# Reading the interface between an antibody and a single-stranded DNA-binding protein

The target is a single-stranded DNA-binding protein from Ktedonobacterales. Its site consists of an acidic loop and neighbouring strands that carry hydrophobic and basic side chains.

Target sequence: MAFELTGTVKYARRMKGEAKGSGKPYDFFSLIVLDPDEGERIPLQMSSDSPQFKELCDRDQTLIDQPIKVIIRRCLPGTKKDKNTGQETPTVRFFIKKVLFSTAAQPASR

Starting antibody Fv: VH: QVQLQQSGAELVKPGASVKLSCTPSGFSTDYPNVQWVKQRPEQGLEWIGRINLRSGDTKYDPKFQGKATITADTSSNTAYLQLSSLTSEDTAVYYCASLEVSIYTDGRNWYWGQGTTVTVSS VL: DIEMTQSPSSLGVSVGEKVTMSCKSSQNLISFLTLKNKLAWYQQKPGQSPKLLIYWASNRASGVPDRFTGTGSGTDFTLTISSVKAEDLAVYYCQQSLQLPRTFGAGTKLELK

All complexes here are computed models, so the binding outcomes are predictions rather than measurements. Binder residues are marked VH or VL and numbered sequentially along each chain, and unmarked residues belong to the target.

At the start, VH Arg50 forms a salt bridge with Asp37, and VL Lys38 pairs with Glu38 and Glu40. Nearby, the binder's CDR-L1 loop rests against Phe3, Ile42 and Phe94. Each mutant is made from, and compared with, the best design so far, called the working design.

## VL S97T

Should VL S97T be considered a gain-of-binding mutant?

Prediction: No, the expected effect is neutral.

VL Ser97, in CDR-L3, hydrogen bonds to Glu38. Threonine keeps a hydroxyl and adds a methyl group, but here it only grazes Glu38. Losing the bond seems to cost little, and serine stays.

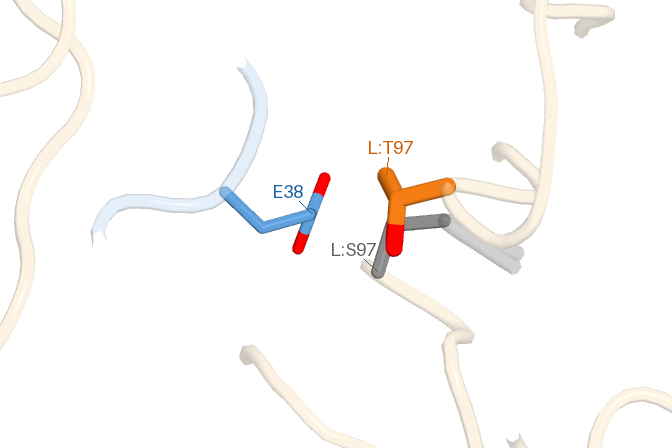
VL S97T beside Glu38, with the old side chain gray, the new one orange and target residues blue. The close-ups each come from a single predicted structure, whose polar contacts are dashed; the description keeps to bonds found in a majority of the models.

## VH Y31N, VH R50N and VL K38Y

How would binding shift if the binder took on these three replacements?

Prediction: It would likely weaken.

VH Arg50 and VL Lys38 give up their salt bridges to the acidic loop, leaving VH Asn50 hardly reaching Asp37 and VL Tyr38 lying against Glu38. In CDR-H1, VH Y31N trades packing with Leu34 and Gly39 for a hydrogen bond to Thr8. Lost charge pairing is a plausible cause, though no replacement is isolated. None is kept.

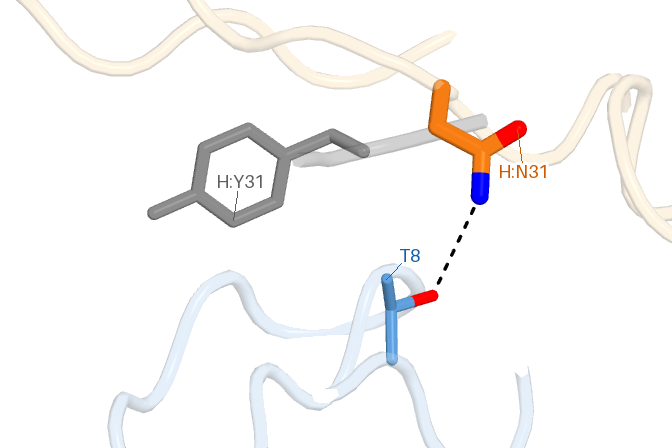
VH Y31N near Thr8, with the old binder laid onto the new pose.

## VH L99H and VL K38H

Is this double histidine mutant predicted to bind more strongly?

Prediction: No, it appears to bind more weakly.

VL His38 hydrogen bonds to Glu38 and touches Glu40, but a mostly uncharged histidine is probably a poor substitute for lysine's salt bridges. In CDR-H3, VH His99 settles against Gly39, which leucine only brushed. The pose shifts, adding backbone bonds to Arg41 while CDR-H1 loses contacts with Lys10 and Leu34. The working design stands.

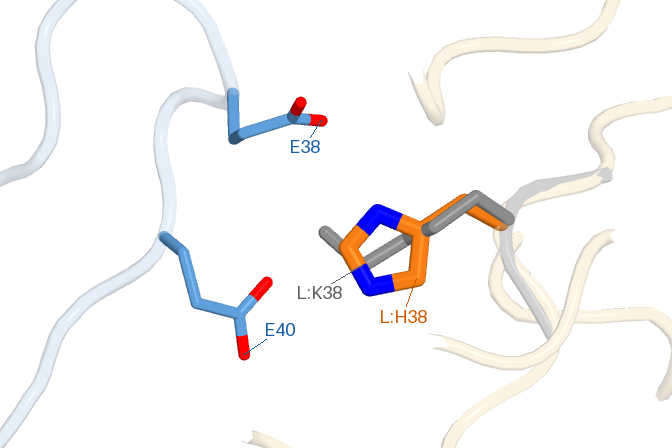
VL K38H with Glu38 and Glu40, the old binder superimposed on the new pose.

## VH N52G

Could VH N52G weaken the interaction?

Prediction: Unlikely; it should stay similar.

VH Asn52, in CDR-H2, only skims Pro36, and glycine makes no lasting contact. CDR-H1 contacts with Lys10 and Leu34 also disappear, which suggests that they are dispensable. The replacement is not carried forward.

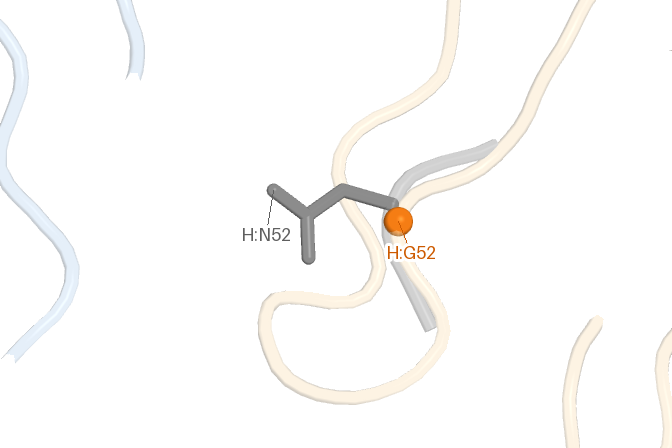
VH N52G, with the old binder laid onto the new pose and no target residue close enough to draw.

## VH R50K

Should VH R50K bind worse than the working design?

Prediction: Yes, it is expected to bind worse.

Lysine preserves the salt bridge from CDR-H2 to Asp37 and also packs against it, so the contacts do not explain the loss. Arginine's flat guanidinium group may meet the carboxylate with better geometry. Arginine stays.

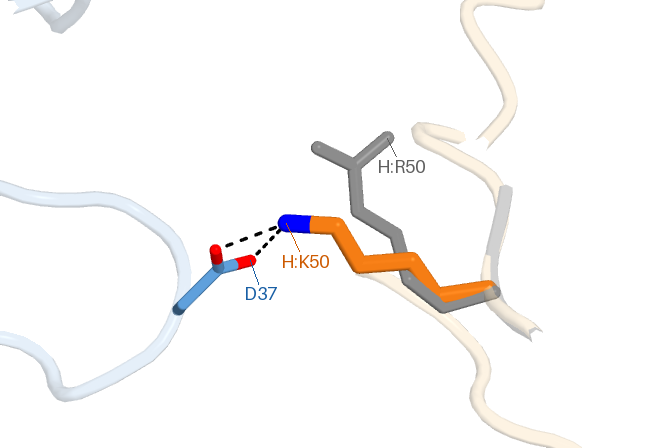
VH R50K beside Asp37, with the old binder overlaid on the new pose.

## VL S97H

Does VL S97H count as a gain-of-binding mutant?

Prediction: Yes, it gains binding in the model.

Histidine hydrogen bonds to Glu38 as serine does, and it also packs against that residue. Adding surface contact while keeping the polar bond probably accounts for the gain. This becomes the working design.

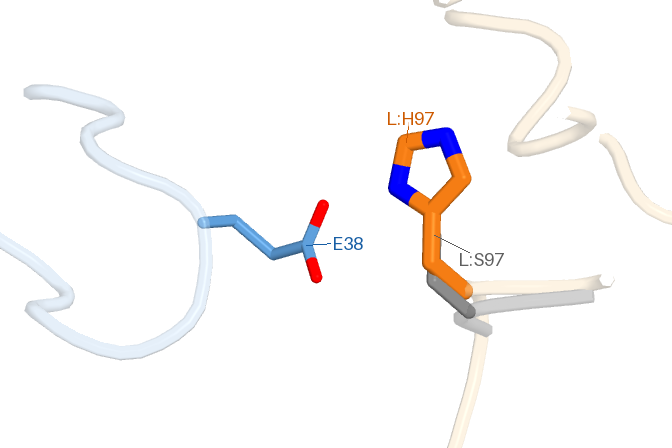
VL S97H beside Glu38.

## VH R50P, VH L99V and VL L35D

How would binding respond to these three replacements?

Prediction: It would likely weaken.

VH Pro50 abandons the salt bridge with Asp37, and VH Val99 lies against Leu34 where leucine met Glu38. VL L35D exchanges a faint touch on Val92 for a salt bridge with Arg74. The pose also moves, rearranging contacts around Lys10. The decline fits the earlier losses of VH Arg50, though any of the replacements may contribute. All are dropped.

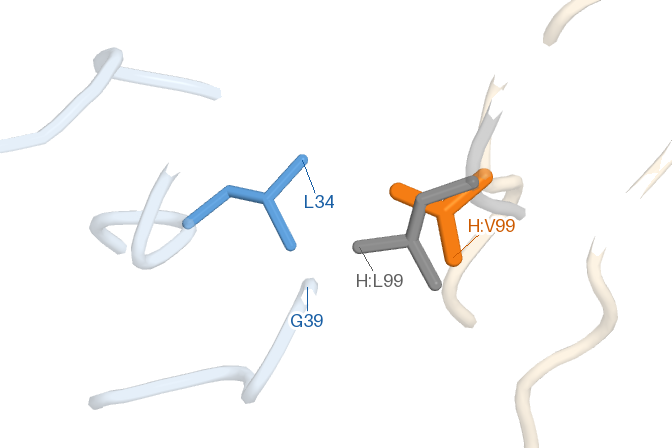
VH L99V with Leu34 and Gly39, the old binder laid onto the new pose.

## VL F32S

Is VL F32S predicted to bind more strongly?

Prediction: Yes, it appears to bind more strongly.

VL Phe32, in CDR-L1, lies against Phe3, Arg74 and Phe94. With serine, that packing gives way to a backbone hydrogen bond with Arg74. The binder shifts: CDR-H1 loses contacts with Lys10 and Leu34, while VH Ile103 meets Lys10 and forms a backbone bond with Arg41. The smaller side chain may let the whole binder seat better, and it is carried forward.

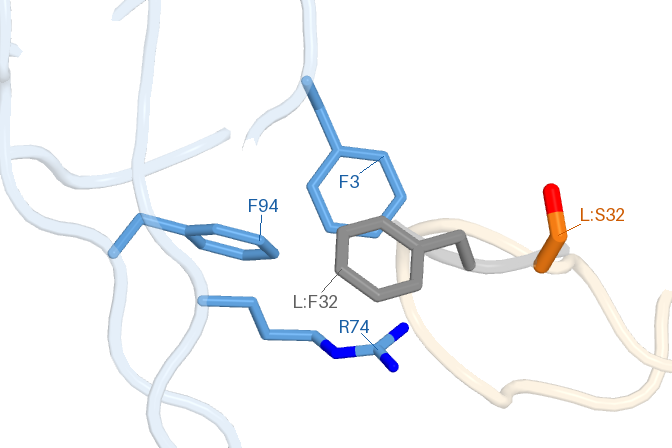
VL F32S with Phe3, Arg74 and Phe94.

## VL R60H

Could VL R60H weaken the interaction?

Prediction: Unlikely; it should remain about the same.

This CDR-L2 position sits at the rim, where arginine and histidine alike only graze Asn84. Its charge seems to matter little, and the working design is unchanged.

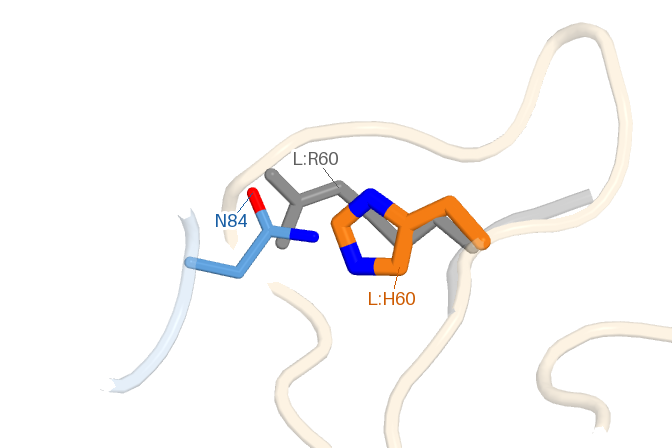
VL R60H near Asn84.

## VH I103P

Should we expect VH I103P to bind worse than the working design?

Prediction: Yes, it should bind worse.

VH Ile103, in CDR-H3, packs against Lys10 and makes a backbone bond with Arg41. Proline keeps neither, perhaps because its ring restricts the backbone and removes the amide hydrogen. VH Asp30 regains its salt bridge with Lys10, but VL Leu33 loses a backbone bond with Arg74. Isoleucine stays.

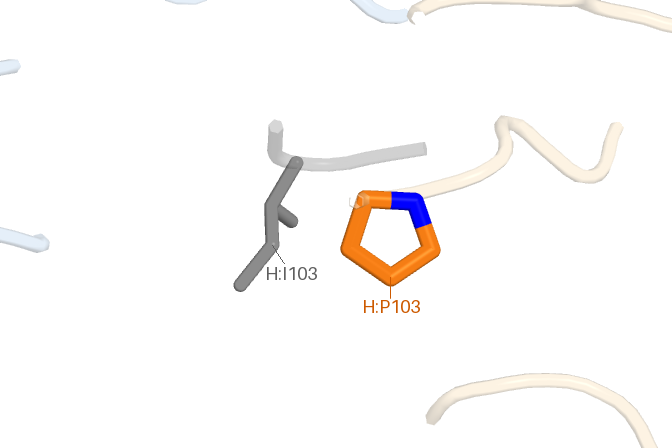
VH I103P, with the old binder overlaid on the new pose and no target residue near enough to draw.

## VH R108K, VL S32Y and VL N59G

Should this trio be considered a gain-of-binding mutant?

Prediction: No, it is expected to lose binding by a large margin.

VL Tyr32 restores aromatic packing against Phe3 and Arg74, while the backbone bonds from VL positions 32 and 33 to Arg74 vanish. VH Lys108 keeps arginine's hydrogen bond to the Glu38 backbone, and VL position 59 has no stable contact either way. Given the F32S result, the bulky ring is a reasonable suspect, but it is not tested alone. The mutant is discarded.

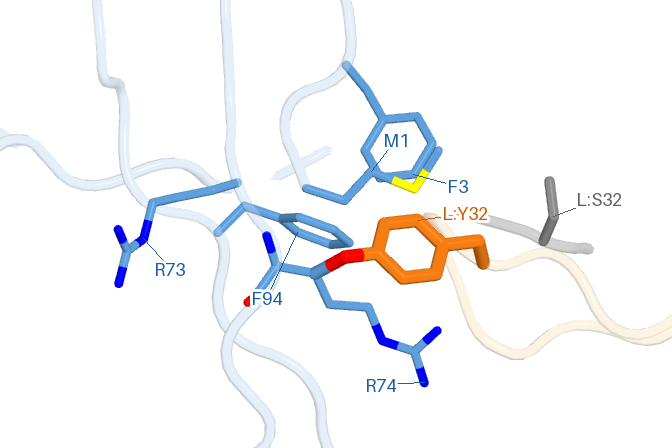
VL S32Y with Met1, Phe3, Arg73, Arg74 and Phe94.

## VH W110H and VL H97T

How would binding shift if the binder took on this pair?

Prediction: It would probably strengthen.

VL Thr97 keeps histidine's hydrogen bond to Glu38, and neither residue at VH position 110 holds on to the target. Elsewhere, VH Tyr31 engages Glu38 and Gly39 and VL Thr34 bonds to Glu40, although VL Arg102 loses its salt bridge with Glu38.

The replaced residues' own contacts do not explain the gain, so it may be indirect. Threonine was neutral against serine earlier, and its value may depend on its surroundings. Both replacements are kept.

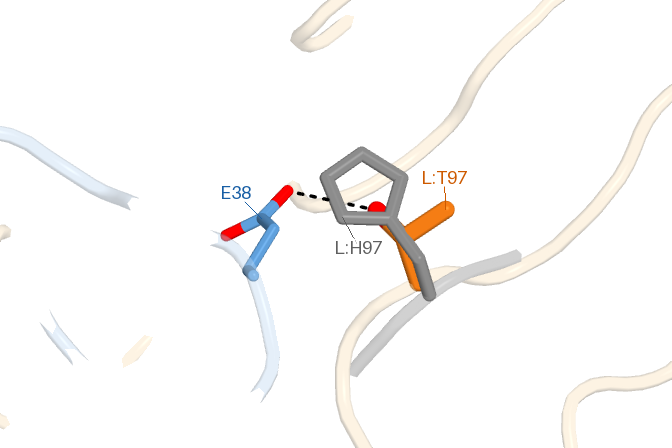
VL H97T beside Glu38.

## VH S102D and VH Y104F

Is this CDR-H3 double mutant predicted to bind more strongly?

Prediction: No, it appears comparable.

VH Asp102 only brushes Arg41, as serine did, and forms no salt bridge despite its charge. VH Phe104 exchanges tyrosine's faint contact with Arg41 for packing against Tyr11 and Ile32. VL Arg102 loses a bond to the Asp37 backbone, which may offset that packing. Neither replacement is kept.

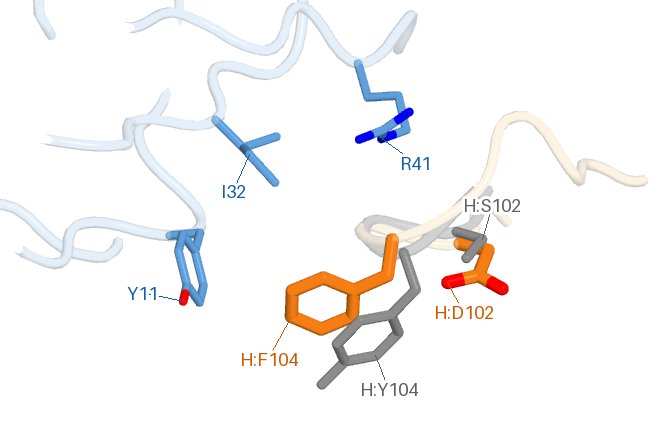
VH Y104F and VH S102D with Tyr11, Ile32 and Arg41.

## VH L99I, VH H110T and VL S58Y

Could these three replacements weaken the interaction?

Prediction: Unlikely; they should strengthen it.

In CDR-L2, VL Tyr58 swaps serine's hydrogen bond to Asp82 for packing across Asp82 and Thr89. VH Ile99 rests on Glu38 as leucine did, and VH position 110 still has no lasting contact. VL Arg102 now meets Asp37 through a salt bridge instead of a bond to its backbone. Tyrosine's broad surface may help, but the credit belongs to the set, and all three join the working design.

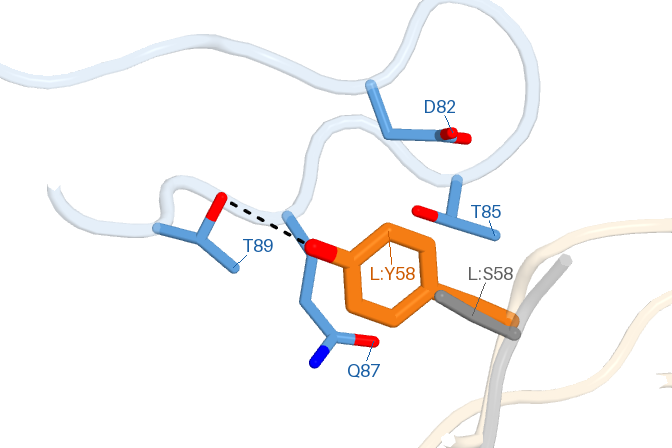
VL S58Y with Asp82, Thr85, Gln87 and Thr89.

## VL L100I

Should VL L100I bind worse than the working design?

Prediction: No, it should bind about the same.

VL Leu100, in CDR-L3, scarcely reaches Asp37, and isoleucine has no steady partner. VH Arg108 and VL Trp56 each lose some contact with Glu38, without evident cost. The position looks peripheral, and leucine stays.

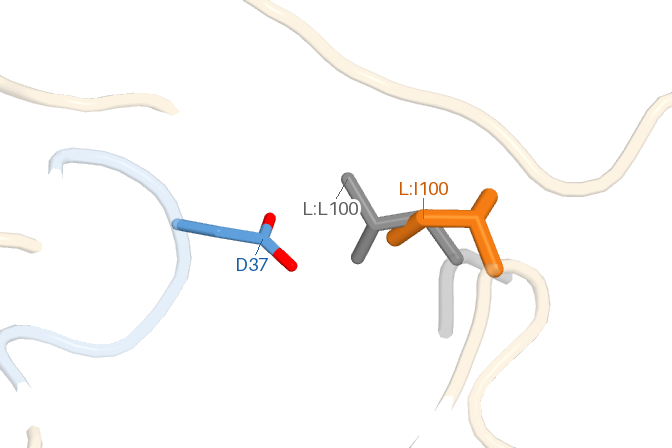
VL L100I near Asp37.

## VH N33P and VL Y58N

Does this pair make a gain-of-binding mutant?

Prediction: No, it loses binding in the model.

VH Pro33 touches Asp37 but cannot donate asparagine's hydrogen bond to the Pro36 backbone. VH Asn52 takes over that bond, yet VH Tyr31 loses contacts from Asp37 to Gly39. Meanwhile, VL Asn58 only skims Asp82, giving up tyrosine's packing there and on Thr89. Either disturbance could explain the decline, and neither replacement is kept.

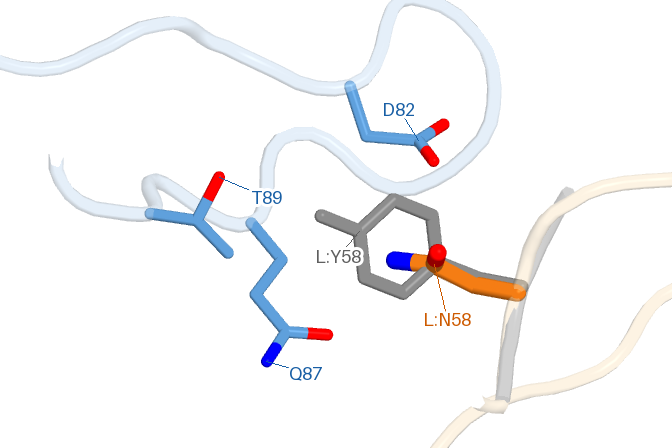
VL Y58N with Asp82, Gln87 and Thr89.

## VL S32G, VL L33F and VL L100M

How would binding shift with these three VL replacements?

Prediction: It would likely weaken.

Both backbone bonds to Arg74 survive. VL Phe33 keeps leucine's contacts with Phe3 and Phe94 and adds Leu5, Ile42 and Ile72. VL Met100 presses against Asp37, which leucine hardly reached, while VL Arg102 loses its salt bridge there. That loss, glycine's flexibility or crowding by the ring may outweigh the added packing. The mutant is set aside.

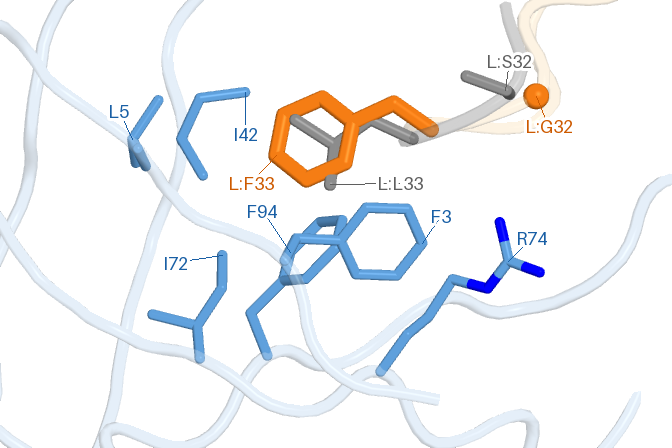
VL L33F and VL S32G with Phe3, Leu5, Ile42, Ile72, Arg74 and Phe94.

## What this target wants from a binder

The best design comes from the VH L99I, VH H110T and VL S58Y mutant. Relative to the start, it carries VH L99I and W110T with VL F32S, S58Y and S97T. It is predicted to bind far better than the starting design, and its interface is modelled with confidence.

Final design: VH: QVQLQQSGAELVKPGASVKLSCTPSGFSTDYPNVQWVKQRPEQGLEWIGRINLRSGDTKYDPKFQGKATITADTSSNTAYLQLSSLTSEDTAVYYCASIEVSIYTDGRNTYWGQGTTVTVSS VL: DIEMTQSPSSLGVSVGEKVTMSCKSSQNLISSLTLKNKLAWYQQKPGQSPKLLIYWAYNRASGVPDRFTGTGSGTDFTLTISSVKAEDLAVYYCQQTLQLPRTFGAGTKLELK

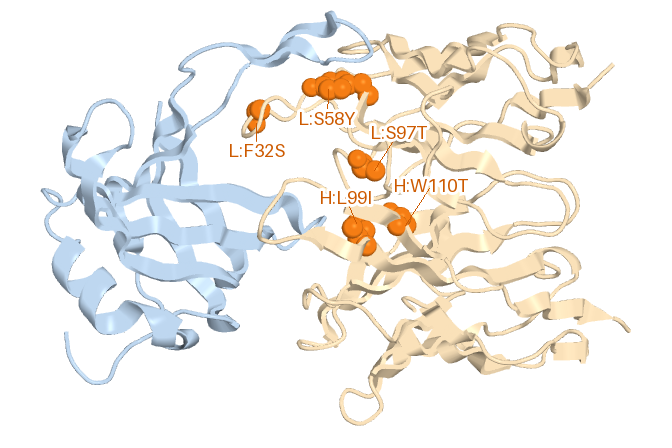
The final complex, with the target pale blue, the binder pale orange and side chains that differ from the start as orange spheres.

The predictions favor positive side chains around the acidic loop: VL Arg102 at Asp37, VH Arg108 at Glu38, VL Lys36 at Glu40, and VL Lys38 at both glutamates. Hydrogen bonds from VH Tyr31, VH Asn33, VL Thr34 and VL Trp56 complete that grip. Arginine is also favored at VH position 50, although it is not among the final model's main contacts.

Along the strands, they favor a small serine at VL position 32 beside hydrophobic VL Leu33, both making backbone bonds with Arg74. VH Ile103 supplies a backbone bond to Arg41, and acidic VH Asp106 pairs with its charge. An aromatic residue at VL position 58 appears to suit Asp82 and Thr89, though it is only tested alongside other replacements.

The predictions argue against lysine at VH position 50, proline at VH position 103 and a bulky ring at VL position 32. With less certainty, they discourage removing the charge of VL Lys38 or placing proline at VH position 33 or 50. Extra packing alone is no reliable guide: the favored designs add it while preserving charge pairing and backbone hydrogen bonds.